The target was a phage tail assembly protein from Fusobacteriaceae.

Target sequence: MEFKEKNPEGQQKEQKIEINKKKKDYVTVIGGVTTINLKHPIKFNDVDIFEVKMDFNSLNGAKLCEAEVVSQGRYYSPSSEIKFGQAYQAAVGAAAADLPYEAILELKHSDFDILVEVVKGFLLA

Starting minibinder: NIRIRRVRRRITILRFRIIRRILQFLIYLAEERAQNARDERLARRNRDARDFAAYRKALAAAIAKNAIANIEKDEKELAKLQKELYRLLKES

The predicted pose of the binder on its target:
Amino acid sequence: MEFKEKNPEGQQKEQKIEINKKKKDYVTVIGGVTTINLKHPIKFNDVDIFEVKMDFNSLNGAKLCEAEVVSQGRYYSPSSEIKFGQAYQAAVGAAAADLPYEAILELKHSDFDILVEVVKGFLLA
Amino acid sequence: NIRIRRVRRRITILRFRIIRRILQFLIYLAEERAQNARDERLARRNRDARDFAAYRKALAAAIAKNAIANIEKDEKELAKLQKELYRLLKES
Repeated sequence: MEFKEKNPEGQQKEQKIEINKKKKDYVTVIGGVTTINLKHPIKFNDVDIFEVKMDFNSLNGAKLCEAEVVSQGRYYSPSSEIKFGQAYQAAVGAAAADLPYEAILELKHSDFDILVEVVKGFLLA
Repeated sequence: NIRIRRVRRRITILRFRIIRRILQFLIYLAEERAQNARDERLARRNRDARDFAAYRKALAAAIAKNAIANIEKDEKELAKLQKELYRLLKES
């Protein structure tokens, strides 16, 4: 467990060495990509989802604005509170993972809270 | 002087960014306090909830440390720009 927190170095180095075992770390960070290995996999549109890979370096202003539009269309938040709500934060996570917003909304509570926490960390950066 | 004007503009932009980072961080801390209270209530009921709450707290602490580091980085850059402005004003 000790060595997993210092991943983000090499260029695009695959990390097969650290996962010789059957167990996977719950959250890993490799090259700006944060992977959540879901504790409760979900099925969305007949596709099983076992992990959420969020590439925050893939986001730009347009994708962030689209996340705002998508979250507001489903969960309206008045005034300037939109960016602090978990509806928007989940939509940012969906955009970073290239997954439908609805798929992220089906995550079980614990997996959803971790995703939102990771996104909060990105938004604070 | 064009150089003085450019440095003043950069200082203004950076000061607003620092204020925004601090405000966002204070809001984040308030939300974390509320969520930690909810996590503690669930943790009293079962062991898996307790382990999860501990994991989320550790993640939040790392996020907070990084947010503080970003604020400190911007404050150091501001100090550099203020020194540059002082030197330019002395030359004019």

Every structure and every change in binding described here was computed, not measured.

The first mutant carried E31->D in the binder's first helix, where the glutamate formed a salt bridge with target K120. The replacement was predicted to stabilize the complex, and this became the working design. Aspartate kept the bridge, so its shorter side chain may have held the same charge pair with less flexibility to lose.

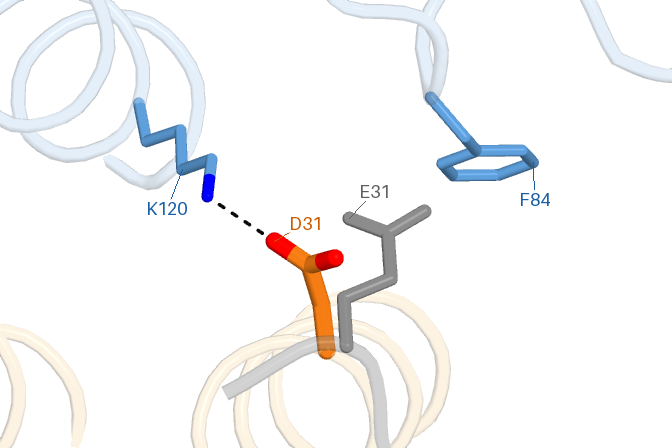
E31->D near target F84 and K120, with the old side chain gray, the new one orange and target residues blue. Throughout, dashed lines are the polar contacts of just the one model drawn; the text counts only contacts that most of the models share.

The next mutant combined R10->W, I63->V and E84->Y. Only I63, in the second helix, had lasting contacts, lying against target E117 and G121. The modelled interaction got much weaker, and no reliable bound structure emerged. Valine may have been too short to fill the space beside a glycine, but its effect could not be separated from the others.

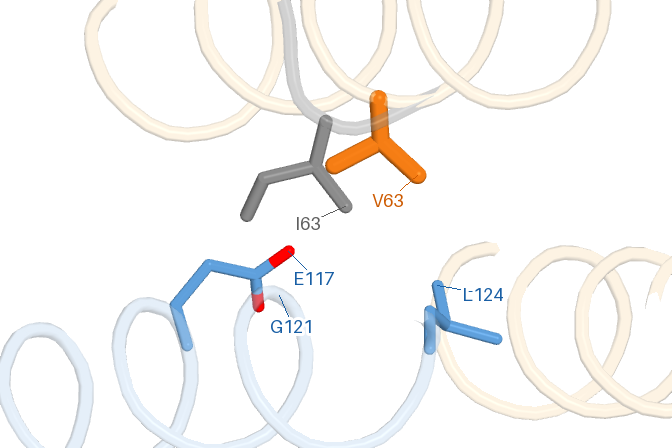
I63->V, overlaid on the earlier pose, with target E117, G121 and L124.

R21->F, D31->Y and Y55->W came together. R21 grazed target L124 and A125, D31 paired with target K120, and Y55 rested on target Y26, V27 and I114. This was a far poorer predicted binder, which could not be placed with confidence. Losing the charge pair or crowding the hydrophobic patch with tryptophan could have been responsible.

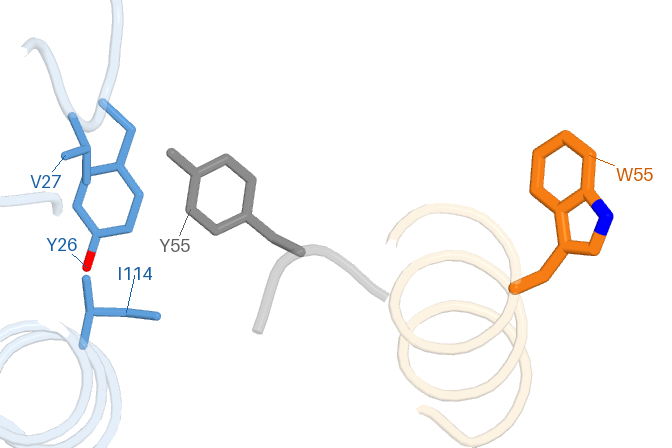
Y55->W, overlaid on the earlier pose, with target Y26, V27 and I114.

Another mutant joined E32->N, R38->K and L59->R. E32 bridged to target K120 while lying near the like charge of target E117, R38 had no regular partner, and L59 sat against target I114 and E117. The set was computed to be strongly unfavorable, and its binding geometry was uncertain. Asparagine gave up a charge, and arginine probably fitted poorly where leucine had covered nonpolar atoms.

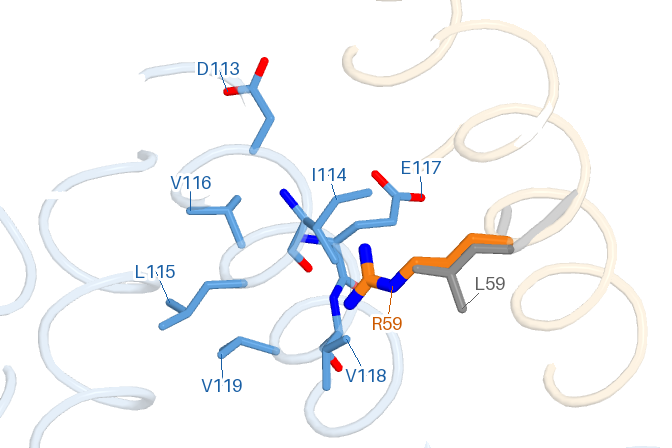
L59->R, overlaid on the earlier pose, with target residues D113 through V119.

F25->W, Y28->W and R56->I followed. F25 brushed target L124, while Y28 hydrogen-bonded to target E117 and lay against target K120 and L124. R56 contacted target I114 and formed a salt bridge with target E117. The replacements were predicted to destabilize the complex greatly, leaving no dependable pose. Removing both the hydroxyl and the positive charge that engaged target E117 was a plausible cause.

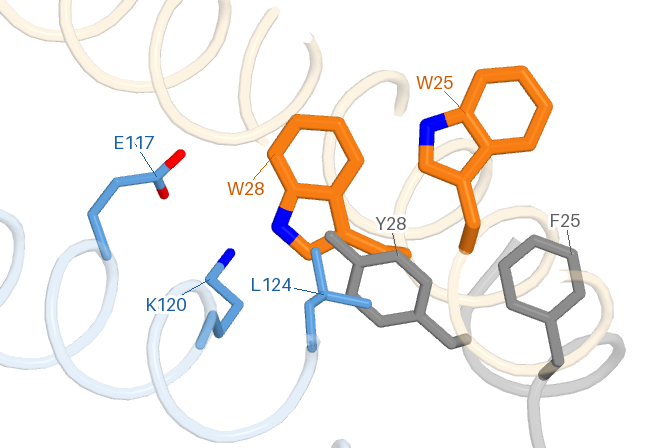
Y28->W and F25->W with target E117, K120 and L124.

A60->R changed a second-helix alanine that only just reached target E117. The modelled interaction became much weaker. Although arginine could in principle pair with that glutamate, no trustworthy arrangement was found, perhaps because the site lacked room for a long side chain.

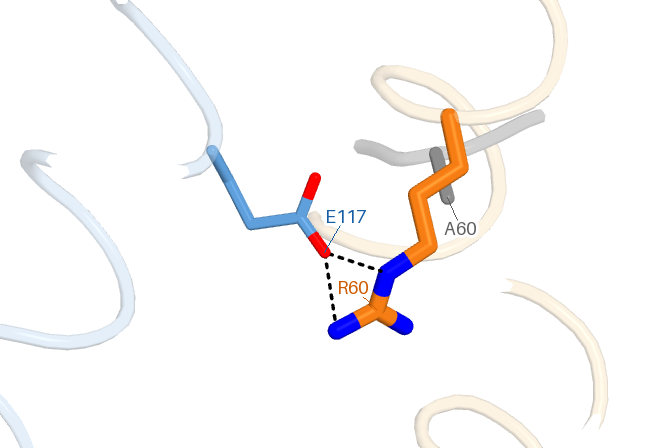
A60->R beside target E117.

E32->M replaced the glutamate that lay close to target E117 and paired with target K120. The result was a much poorer predicted binder with no well-defined position on the target. Methionine removed repulsion and attraction together, which suggested that the attraction mattered more.

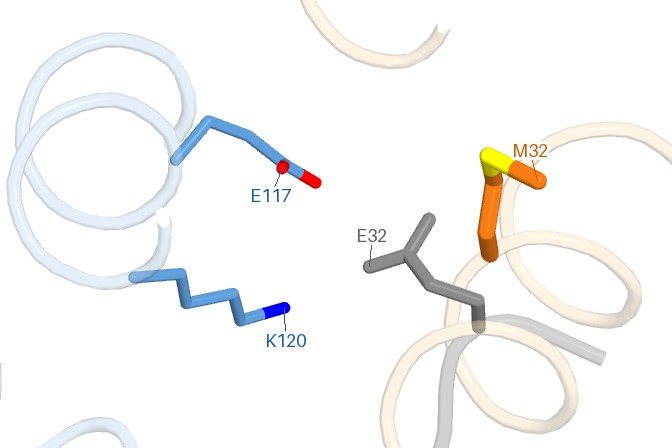
E32->M with target E117 and K120.

Q35->Y altered a first-helix glutamine that hydrogen-bonded to target D113. It was computed to be unfavorable. The tyrosine bonded to target Q86 instead, apparently an inadequate exchange for a compact amide donating to a carboxylate.

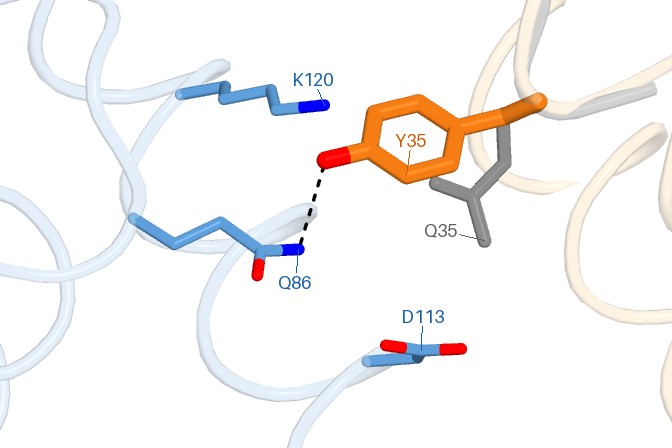
Q35->Y with target Q86, D113 and K120.

R21->H, F25->M and A67->Q changed residues that all skimmed target L124, with R21 also reaching target A125. Together they were predicted to destabilize the complex severely. The pose was unreliable, and such light original contacts offered little explanation. The working design still carried only E31->D.

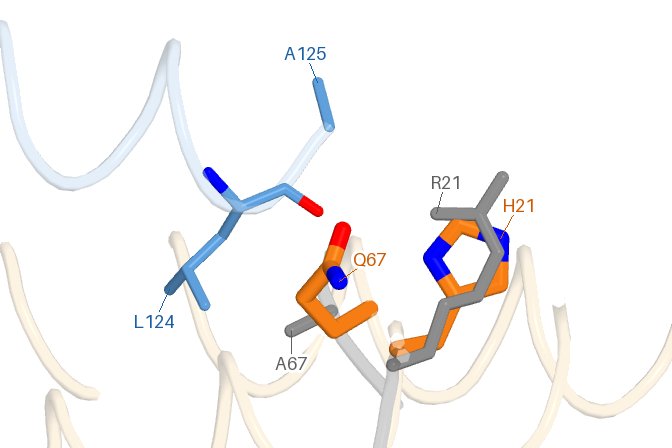
A67->Q and R21->H, overlaid on the earlier pose, with target L124 and A125.

Next came R21->K, F52->D and E84->Y. F52, in the second helix, lay against target S110, D113 and I114, whereas R21 made only its glancing contacts and binder E84 had none that persisted. The modelled interaction got stronger, and all three replacements entered the working design. D52 formed a salt bridge with target K39 and still touched target S110, while K21 and Y84 had no lasting partners. Elsewhere, binder Q24 settled against target F84, and binder A67 against target L124. The new charge pair was a likely contributor, although it was not tested alone.

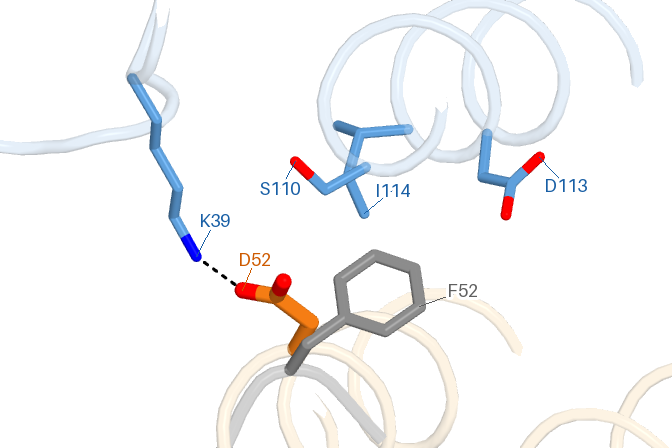
F52->D with target K39, S110, D113 and I114.

Q24->D, Y55->F and Y86->V were then introduced. Q24 touched target F84, and Y86 had no regular contact. Y55 lay against target M1, Y26, V27 and I114 and hydrogen-bonded to the backbone of that valine. This mutant was a better predicted binder and became the working design. D24 kept the contact with target F84 and added packing and a salt bridge with target K83. F55 stayed on target Y26, V27 and I114, and V86 found no partner. The added charge pair may have driven the gain, and the tyrosine hydroxyl seemed dispensable in this combination.

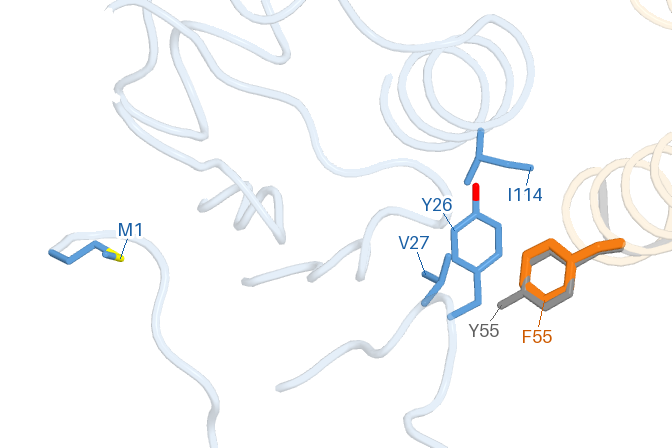
Y55->F with target M1, Y26, V27 and I114.

E77->Y changed a second-helix residue with no persistent target contact. It was computed to be highly unfavorable, and the binder could no longer be placed reliably. The interface contacts did not explain this result.

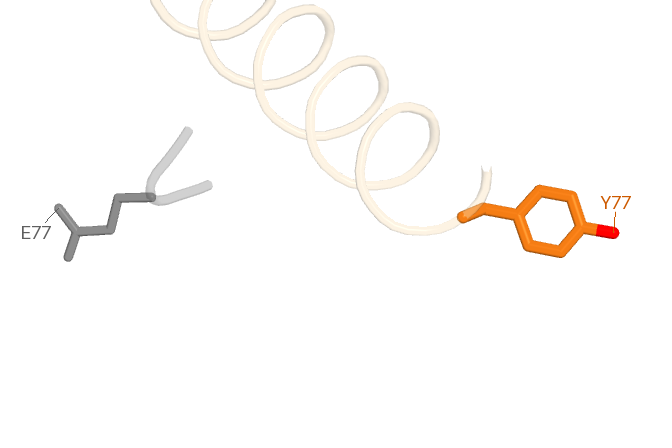
E77->Y, overlaid on the earlier pose, with no target residue near enough to draw.

The following mutant contained R10->W, D31->I and E77->Y. Neither R10 nor E77 engaged the target steadily, and in this working design D31 merely grazed target F84. The modelled interaction was far weaker, with no convincing bound arrangement. Because E77->Y had done similar damage alone, the loss could not be assigned to the isoleucine.

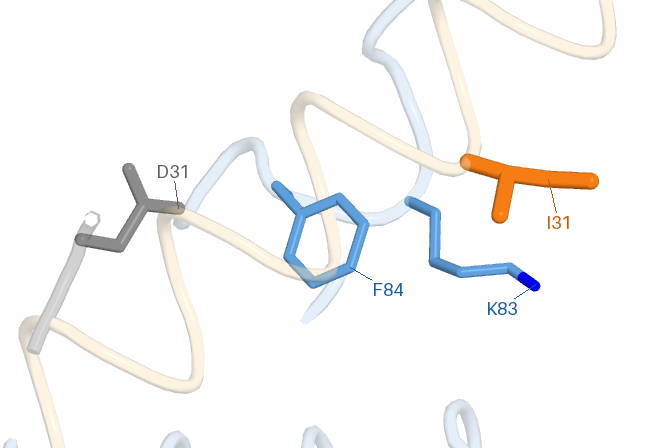
D31->I, overlaid on the earlier pose, with target K83 and F84.

R10->W and E77->Y were also combined with Q35->Y. Of the original residues, only Q35 had a regular partner, through its hydrogen bond to target D113. A large destabilization of the complex was predicted, and the geometry was again uncertain. This agreed with the separate results for Q35->Y and E77->Y, so it revealed little about the tryptophan.

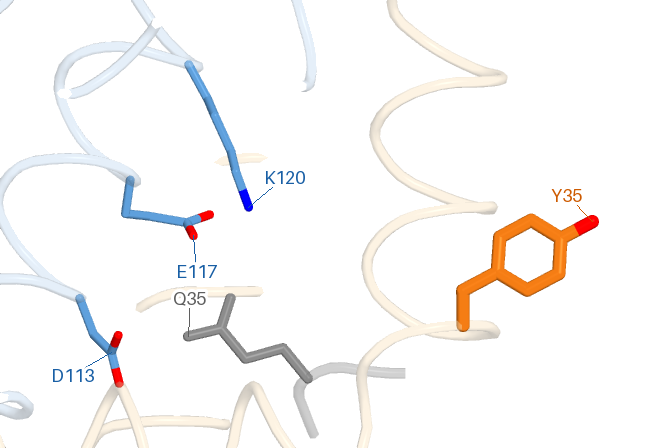
Q35->Y, overlaid on the earlier pose, with target D113, E117 and K120.

R10->W was then made alone, at a first-helix position without lasting target contacts. It gave a far poorer predicted binder. Tryptophan gained no steady partner, yet binder D24 lost its packing against target K83, and binder R56 and L59 lost theirs against target I114. The effect therefore seemed indirect, possibly a shift in how the helices sat on the target.

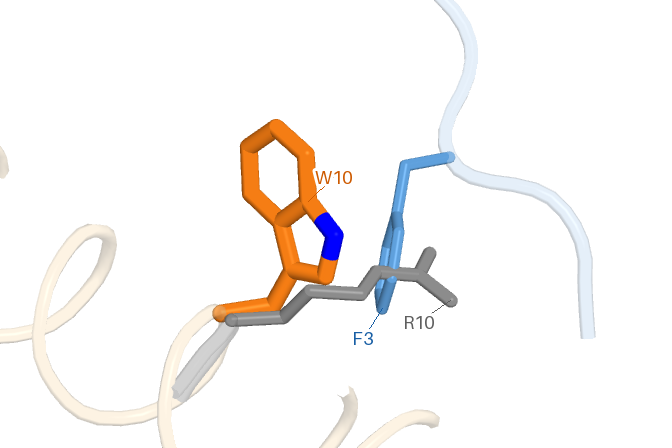
R10->W near target F3, with the old binder overlaid on the new pose.

I27->M, Q35->E and F55->M each changed an interface residue. I27 rested on target F84, Q35 bonded to target D113, and F55 covered target Y26, V27 and I114. The combination was computed to be very unfavorable. M27 reached target E81 as well as F84, but E35 put a negative charge beside target D113, and M55 retained only target Y26. Binder D31 regained its bridge to target K120, and binder R56 added packing against target E117. Charge repulsion and the loss of the broad aromatic surface probably outweighed these gains.

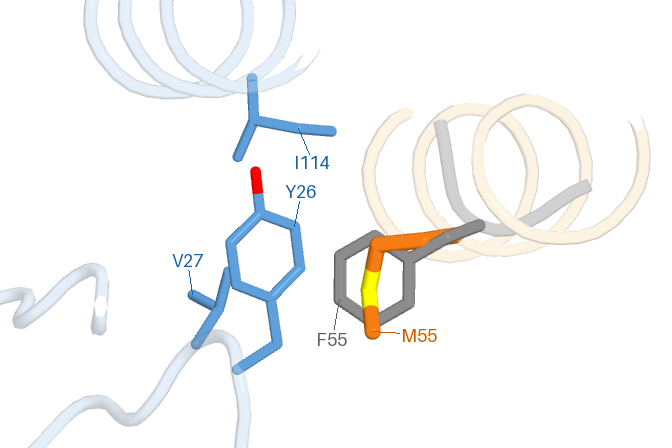
F55->M with target Y26, V27 and I114.

Another mutant carried D31->E, E32->S and D52->E. D31 lightly touched target F84, E32 paired with target K120 near target E117, and D52 paired with target K39. The modelled interaction weakened sharply. E31 bridged to target K120 and E52 kept the bridge to target K39, but S32 had no steady partner. Binder R56 lost its salt bridge with target E117, although a like-charge approach between binder D39 and target D113 also disappeared. The bridges lost at binder positions 32 and 56 may have been decisive, and D31->E also reversed an earlier favorable replacement.

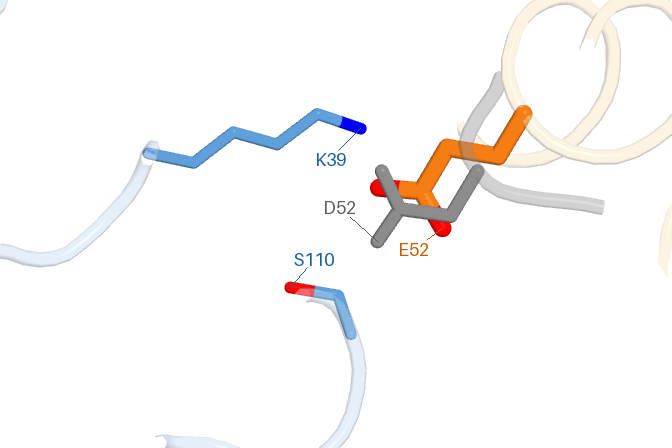
D52->E with target K39 and S110.

The best design overall was therefore the working design carrying R21->K, Q24->D, E31->D, F52->D, Y55->F, E84->Y and Y86->V. It was a far better predicted binder than the starting design, and its interface was modelled with confidence.

Final sequence: NIRIRRVRRRITILRFRIIRKILDFLIYLADERAQNARDERLARRNRDARDDAAFRKALAAAIAKNAIANIEKDEKELAKLQKYLVRLLKES

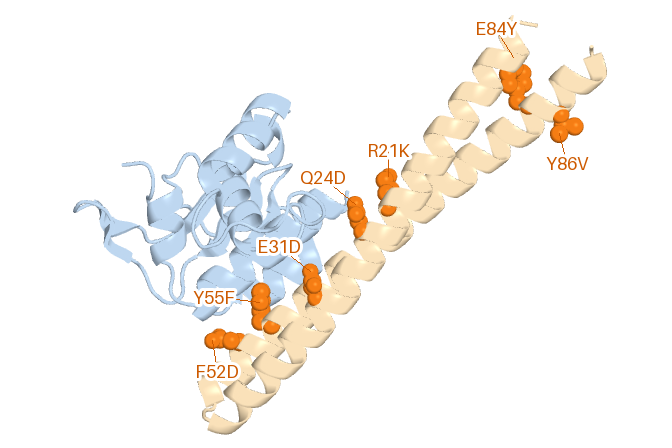
The whole final complex, with the target pale blue, the binder pale orange and side chains that differ from the start as orange spheres.

Against this target, the predictions favored a nonpolar center surrounded by matched polar partners. On the binder's first helix, I27 and Y28 covered target F84, and Y28 also lay against target K120 and L124 and hydrogen-bonded to target E117. On the second, an aromatic ring at position 55 met target Y26, V27 and I114, while the aliphatic L59 and I63 followed the target helix across I114, E117 and G121. Around this center, the favored design placed aspartates at 24 and 52 against target K83 and K39, glutamate at 32 against target K120, arginine at 56 against target E117, and a neutral amide at 35 against target D113. At binder position 31, aspartate was preferred to glutamate.

The predictions argued against arginine at binder position 60, methionine at 32 and tyrosine at 35, each tested alone. Evidence against an acid at 35, tryptophan at 28 or 55, methionine at 55, isoleucine at 56, arginine at 59 and valine at 63 came only from combined replacements and was less certain. The predictions also favored keeping binder R10 and E77: neither held the target directly, yet the aromatic replacement tried at each greatly weakened the modelled interaction.